Designing a minibinder against V-set and transmembrane domain-containing protein 5

A tryptophan on a loop is the landmark of this site on the target, V-set and transmembrane domain-containing protein 5. Beside it run strands carrying aromatic rings, valines, threonines and an arginine. The binder is a helical protein of 81 residues. Every structure and outcome here comes from computation, and none has been measured in an experiment.

Target sequence: MGSPEDAQDKHMRWARGSAGQGVSLYIPQSAINATVEEDILLSVEYSCHGVPTIVWRYTSNWGVQKIVEWKPGTQANISQSHKDRVCTFDNGSIQLFSVGVRDSGYYVITVTESLGSSQFGTIVLHVSESTTEEIELQDVEC

Starting binder: PPPPESLSPEEAREMYRKMRAFVERLIEELGVKDRSSLESLLDFALEFVEREARLYGASEEVIAQKIRIAKQVVSDIRAAQ

The two are predicted to dock like this:
């Protein structure tokens, strides 16, 4: 039979993470370098009880503004400043289309359970003007 | 002639106010309600300042001043919360 200590260890780690915070949030790459006109993915994974509310905010120059807010499985409420430039994924990730230098800064995600427990994470994005154009288009549909 | 490439005392006080207001705004907007979330936010604030200072190409002296100010902001908020 093939489910001994590995399965138990996996279950114990899962339970410990859930019990510690209520919301678990993982960000594979918290610092991203891009060039102008690239589409970039702000990638996360989360785990929580129920369906959360997810909010992404942009921070720069000591300011903060909301980009988008949604509950997975429903339509996102995208701010006017990012309309048609953002799409959302059920795992909490967002894609930014055609970034410019002004998109540089810190992106903050919050994941909030219906019962009020929440977690946040951050990704810093640095967008530079390219001196060599290498365009790798990702075919992403929202 | 005044020293180039450093913050004046007035600029430093204004930077403190801006940093503190920013962190307090994040506490409010992110729904920070407990001690562990506050500590995580304060850790982020220090990382934010360090990376932002390097990103904007400030002189080494201004970068060091900004980091010192950020540490004071974090210390003051931690003491007040």
């Amino acid at each position: 039979m093939g489910s001994p200590e590995d399965a138990q260890d996996k279950h114990m780690r899962w339970a410990r993470g859930s019990a510690g915070q209520g919301v678990s949030l993982y960000i594979p790459q918290s610092a991203i370098n891009a060039t102008v006109e690239e589409d970039i993915l702000l990638s996360v994974e989360y785990s929580c009880h129920g369906v959360p509310t997810i909010v992404w905010r942009y921070t720069s120059n000591w300011g903060v503004q909301k980009i988008v807010e949604w509950k997975p499985g429903t339509q996102a409420n995208i701010s006017q400043s990012h309309k048609d430039r953002v799409c959302t994924f059920d795992n909490g990730s967002i894609q930014l289309f055609s970034v410019g230098v002004r998109d540089s800064g810190y992106y903050v995600i919050t994941v909030t359970e219906s019962l009020g427990s929440s977690q946040f994470g951050t990704i810093v994005l640095h967008v530079s003007e390219s001196t060599t154009e290498e365009i790798e288009l990702q075919d992403v549909e929202c | 002639p005044p020293p180039p490439e450093s913050l004046s005392p007035e600029e430093a006080r204004e930077m403190y106010r801006k940093m503190r207001a920013f962190v307090e705004r994040l506490i409010e907007e992110l729904g920070v309600k407990d001690r562990s979330s506050l500590e995580s936010l304060l850790d982020f604030a220090l990382e934010f300042v360090e990376r932002e200072a390097r990103l904007y190409g400030a002189s080494e002296e201004v970068i060091a001043q900004k980091i010192r100010i950020a540490k004071q902001v974090v210390s003051d908020i931690r003491a007040a919360q």

In the binder's first helix, M15, K18, M19 and F22 gather around the target's tryptophan, W62, while R25, L26, E29 and L30 lie along the strands. The second helix covers target F120, T122, Y106 and V124 and also reaches W62. This is our first working design, and each mutant is built from and compared with the working design of the moment.

Introducing F22L and R51I is predicted to lower binding sharply. In the first helix, leucine 22 keeps target T59 but loses W62. In the second, isoleucine 51 leaves target Y106 and only grazes S30, A31 and V124. The binder shifts, and its K18 and M19 also come off W62. Neither edit can be blamed alone.

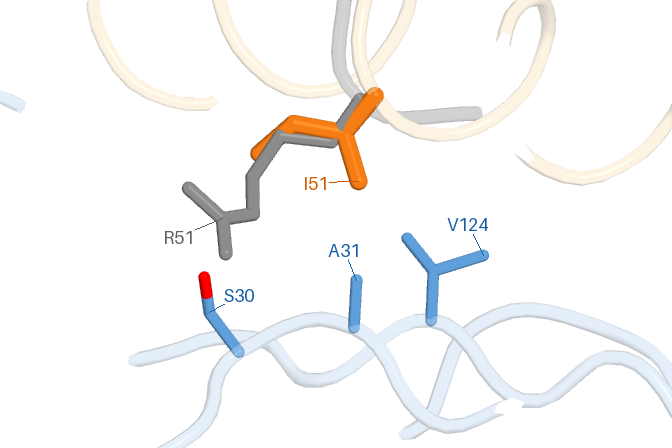
R51I near target S30, A31 and V124, with the old binder laid onto the new pose, the old side chain gray, the new one orange and target residues blue. The close-ups each come from a single predicted structure, whose polar contacts are dashed; some don't hold up in repeat predictions, and the text doesn't count them.

Per the model, binding after S37N and L55R moves upward. Both sit in the second helix. Serine 37 only brushes target F120, whereas the longer asparagine hydrogen-bonds to the backbone of target S118. Position 55, previously without a steady partner, now lightly touches target S104 and G105. The hydrogen bond is a plausible cause, though the edits are not separated. Both enter the working design.

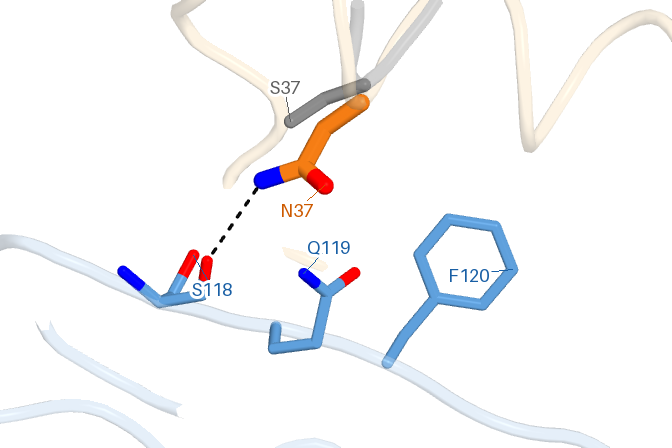
S37N beside target S118, Q119 and F120.

The N37G and E47G pair hurts predicted binding. Glycine 37 gives up the bond to target S118, while position 47 skims target Y106 before and after. The lost bond may matter, and two flexible glycines may also loosen the second helix.

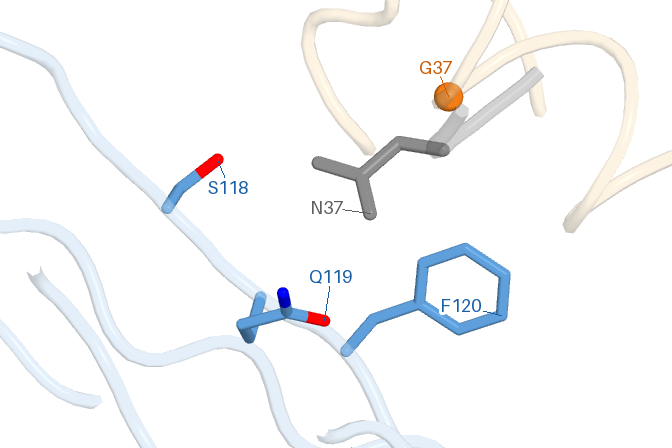
N37G beside target S118, Q119 and F120.

Introducing K66M is expected to raise binding. The lysine, in the third helix, has no lasting contact with the target, but methionine settles against W62, where a flexible nonpolar chain probably suits the broad ring. Elsewhere, binder N37 gains contact with target F120, binder F48 meets target S60, and binder E47 hydrogen-bonds to target Y106. The working design takes on M66.

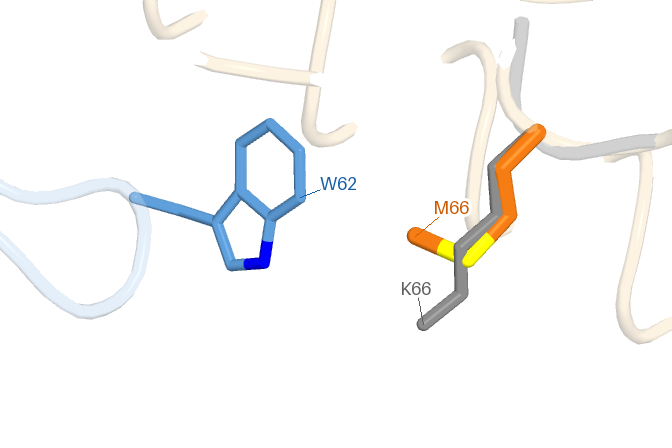
K66M beside target W62.

Modelled binding after L30G and S40Y falls steeply. Leucine 30 normally nestles among target R57, V108, T110 and F120, and serine 40 also rests on F120. The mutant cannot be placed reliably, so its contacts are unknown. Glycine may leave a hollow, or tyrosine may crowd F120.

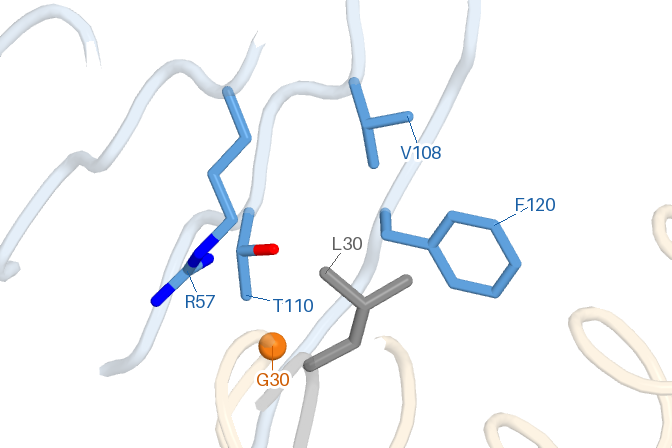
L30G with target R57, V108, T110 and F120.

The F22W and F44K pair badly hurts predicted binding. In the working design, F22 lies against target T59, W62 and G63, and F44 against target Y106 and T122. No dependable arrangement emerges for the mutant. A larger ring at 22 and a charge replacing the ring at 44 are both reasonable suspects.

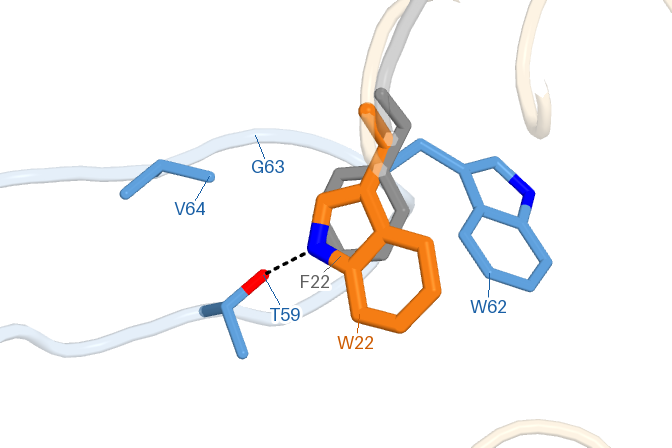
F22W with target T59, W62, G63 and V64.

Introducing L26F and E52Q is predicted to lower binding greatly. Leucine 26 touches target V64, and phenylalanine adds T59 and V108. In the second helix, glutamine 52 turns a faint approach to target S60 and N61 into a hydrogen bond with the S60 backbone. These gains do not explain the result. Binder F22 loses target G63, however, so the bulkier ring may disturb its neighbour.

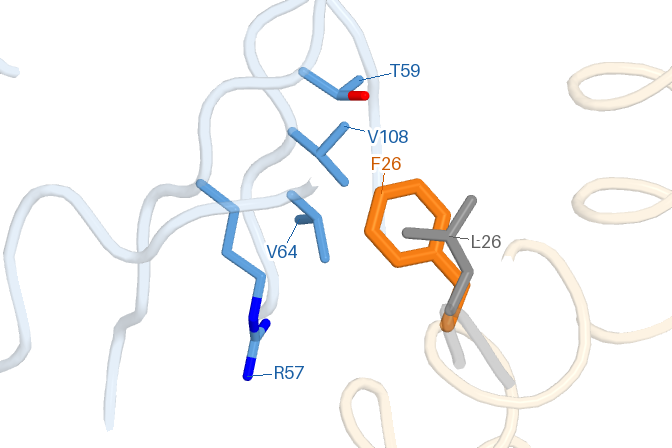
L26F among target R57, T59, V64 and V108.

Per the model, binding after M15F and L30I moves downward. Phenylalanine 15 leans on target W62, which the methionine by now hardly reaches. Isoleucine 30 keeps target V108 and F120 but loses R57 and T110, and binder F22, E47 and F48 each lose an interaction. Branching closer to the backbone may fit position 30 less well, although M15F could contribute.

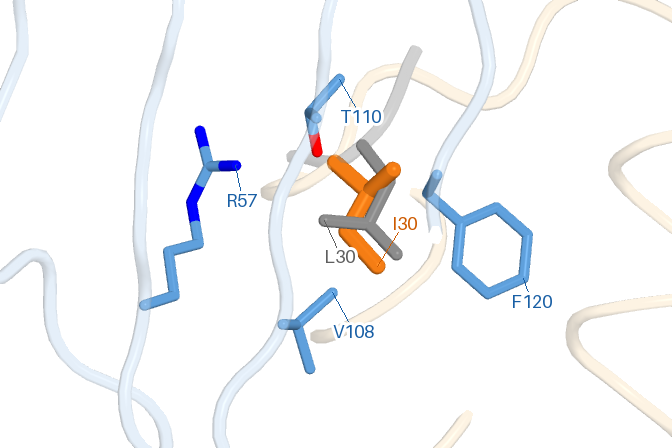
L30I among target R57, V108, T110 and F120.

The L26Y edit severely hurts computed binding. Tyrosine extends from target V64 to V108 and T59, hydrogen-bonding to the latter. Meanwhile binder F22 leaves target G63, and binder R25 and E47 lose their hydrogen bonds to the target's V64 backbone and Y106, respectively. Together with L26F, this single edit suggests that a ring at 26 gains its contacts at the expense of the surrounding fit.

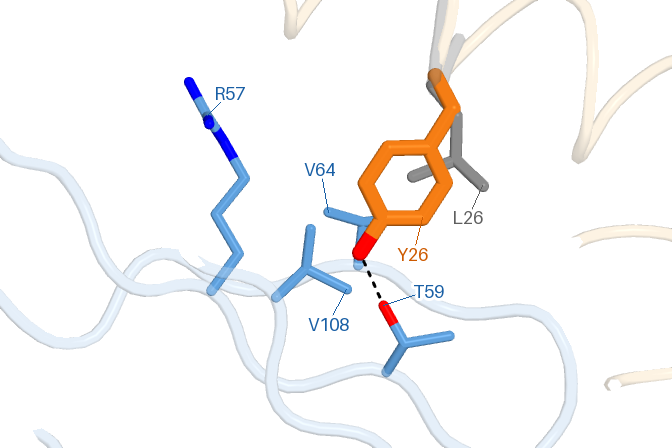
L26Y among target R57, T59, V64 and V108.

Introducing F22Y is expected to lower binding drastically. Only a hydroxyl is added to the ring that meets target T59, W62 and G63, yet the binder no longer has a convincing placement. Perhaps that group lacks room or a polar partner. All three replacements of F22 accompany large losses, but only this one is tested alone.

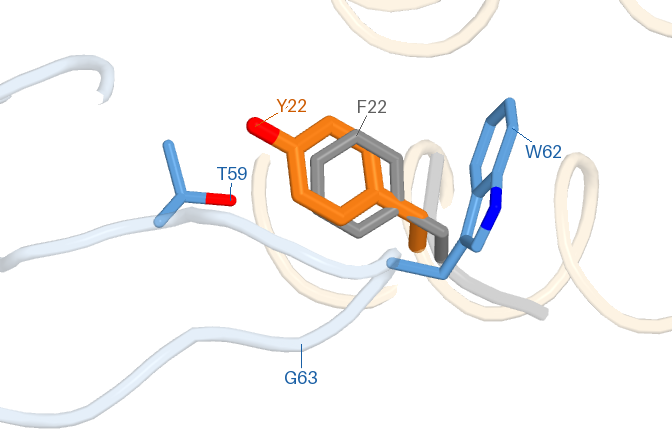
F22Y laid onto the earlier design's pose, with target T59, W62 and G63.

Modelled binding after F48M moves neither up nor down to any clear degree. From the second helix, phenylalanine spans target T59, S60, W62 and Y106, whereas methionine keeps only Y106. Binder E47 also loses its hydrogen bond. New contacts, from binder F44 to target V108 and binder E52 to target Y106, may compensate. The working design retains F48.

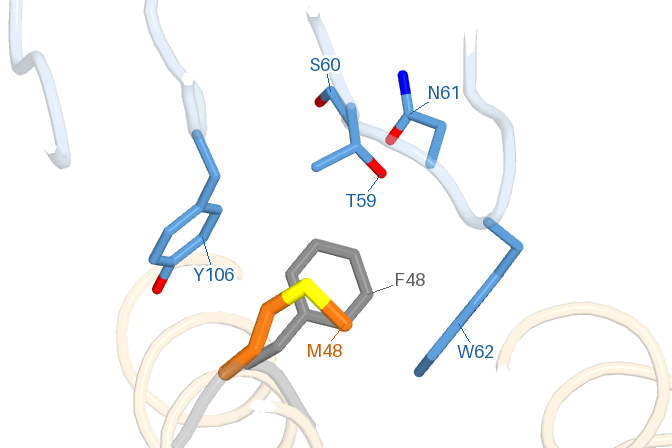
F48M with target T59, S60, N61, W62 and Y106.

The S40K and R51W pair helps predicted binding. Like serine, lysine 40 rests on target F120, but its longer chain also hydrogen-bonds to target Q119 and the F120 backbone. Tryptophan 51 keeps the arginine's contacts with target Y106 and V124 and spreads onto S104 and G105, small residues that plausibly leave room for a flat ring. Binder E52 gains a hydrogen bond to the backbone of target N61. Either edit could be responsible, and both join the working design.

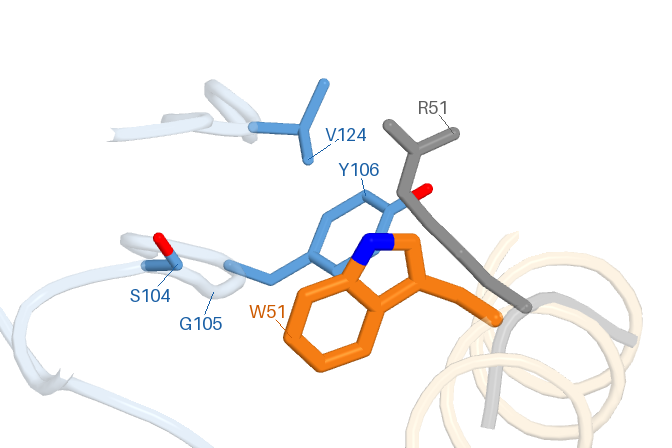
R51W with target S104, G105, Y106 and V124.

Introducing R25E and E47Y is predicted to leave binding about the same. Position 25 stays against target V64 despite the charge reversal, presumably through the carbon stem that both residues offer. Tyrosine 47 gives up the hydrogen bond to target Y106 and scarcely meets it. Neither edit is kept.

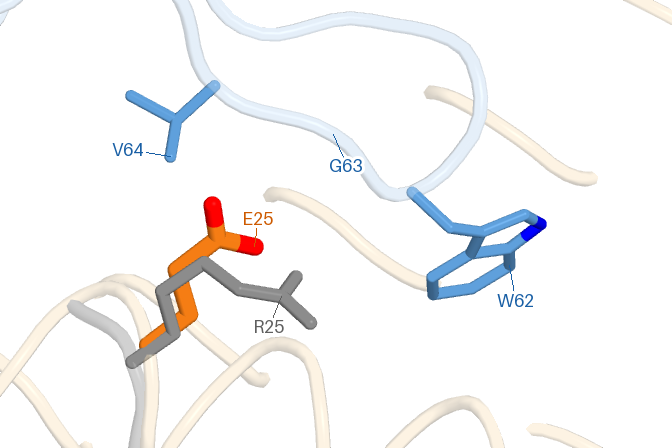
R25E near target W62, G63 and V64.

Per the model, binding after E47D holds roughly level. The shorter aspartate loses the hydrogen bond and most of the contact with target Y106, again suggesting that this bond is dispensable. The working design keeps E47.

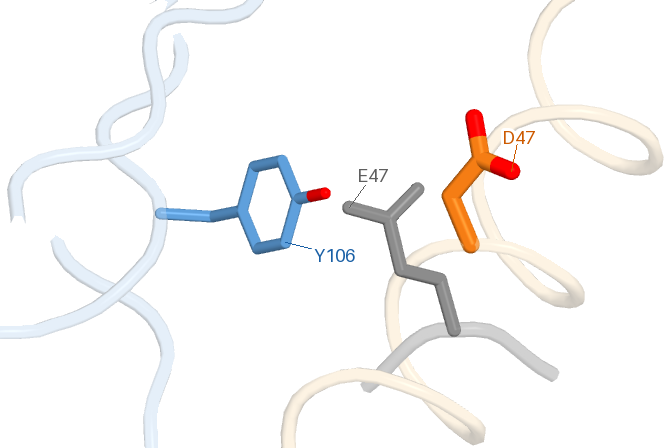
E47D beside target Y106.

The K18R and E29D pair is about neutral for computed binding. Arginine 18 lies on target W62 as lysine does. Aspartate 29 loses the salt bridge and close packing with target R57, though its backbone still hydrogen-bonds there, and binder F22 picks up target V64. The salt bridge seems inessential here. Neither edit is carried forward.

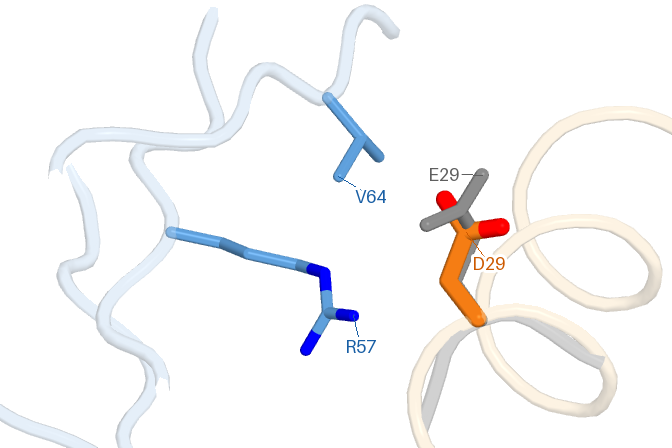
E29D near target R57 and V64.

Introducing L30E and E47Y is expected to lower binding sharply. Glutamate 30 trades leucine's packing for a salt bridge with target R57 and a hydrogen bond to T110. Tyrosine 47 again only grazes target Y106, and binder N37, W51 and E52 each lose an interaction. Since E47Y is tolerated alongside R25E, L30E is the likelier cause: polar bonds probably cannot repay the loss of nonpolar cover over target V108 and F120.

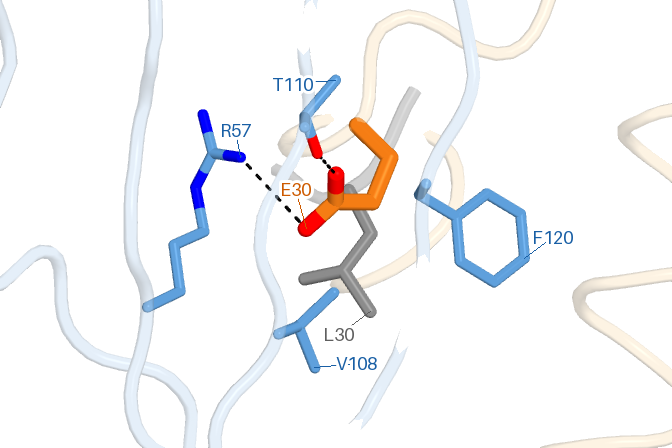
L30E among target R57, V108, T110 and F120.

Modelled binding after E47P and F48Y drops far below that of the working design. Proline 47 loses target Y106, and tyrosine 48 abandons target T59, S60, W62 and Y106 for a glancing touch on V124. Binder F22 leaves target G63, and binder N37 loses its bond to target S118. Proline may distort the second helix, though the added hydroxyl could also be at fault.

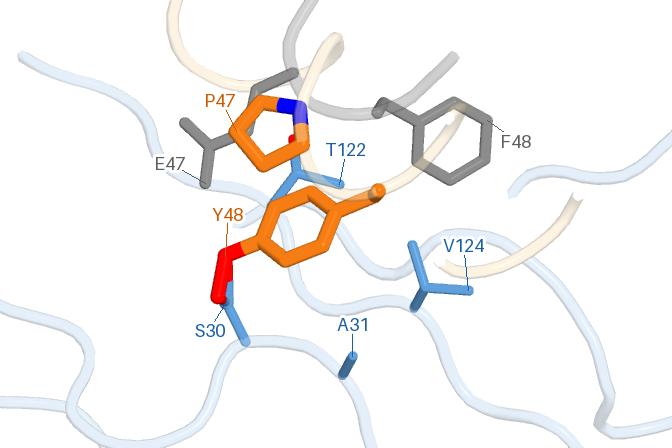
F48Y and E47P with target S30, A31, T122 and V124, the old binder laid onto the new pose.

The best design overall carries S37N, S40K, R51W, L55R and K66M. It is predicted to bind far better than the start, with a confidently modelled interface in which binder R55 now hydrogen-bonds to target N61.

Final binder: PPPPESLSPEEAREMYRKMRAFVERLIEELGVKDRSNLEKLLDFALEFVEWEARRYGASEEVIAQMIRIAKQVVSDIRAAQ

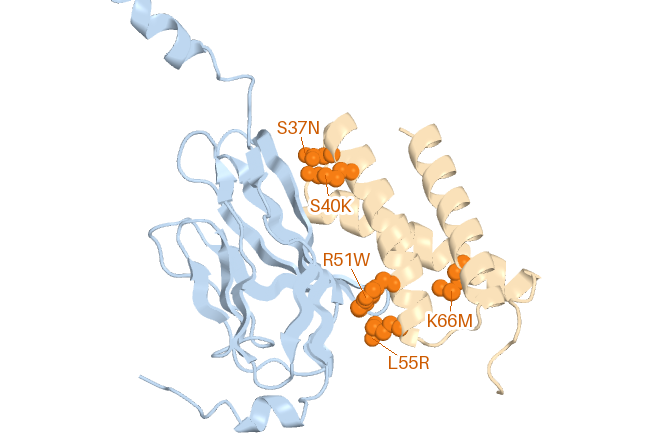
The whole final complex, with the target pale blue, the binder pale orange and side chains that differ from the start as orange spheres.

The predictions favor a binder that surrounds target W62 with nonpolar side chains, notably phenylalanine at 22 and methionine at 66, and covers the strands with leucines at 26 and 30. Near target Y106, they favor phenylalanine or methionine at 48 and, on the evidence of paired edits, phenylalanine at 44 and tryptophan at 51. Paired edits also support asparagine at 37 and lysine at 40, polar side chains that reach the target backbone at S118 and F120.

Binder positions 18, 25, 29 and 47 allow some variation. The predictions argue against rings at 26, a hydroxyl on the ring at 22 and probably any change in its size, glycine, isoleucine or glutamate at 30, and probably glycine or proline within the second helix. On this target, they favor new hydrogen bonds only where the nonpolar fit is preserved.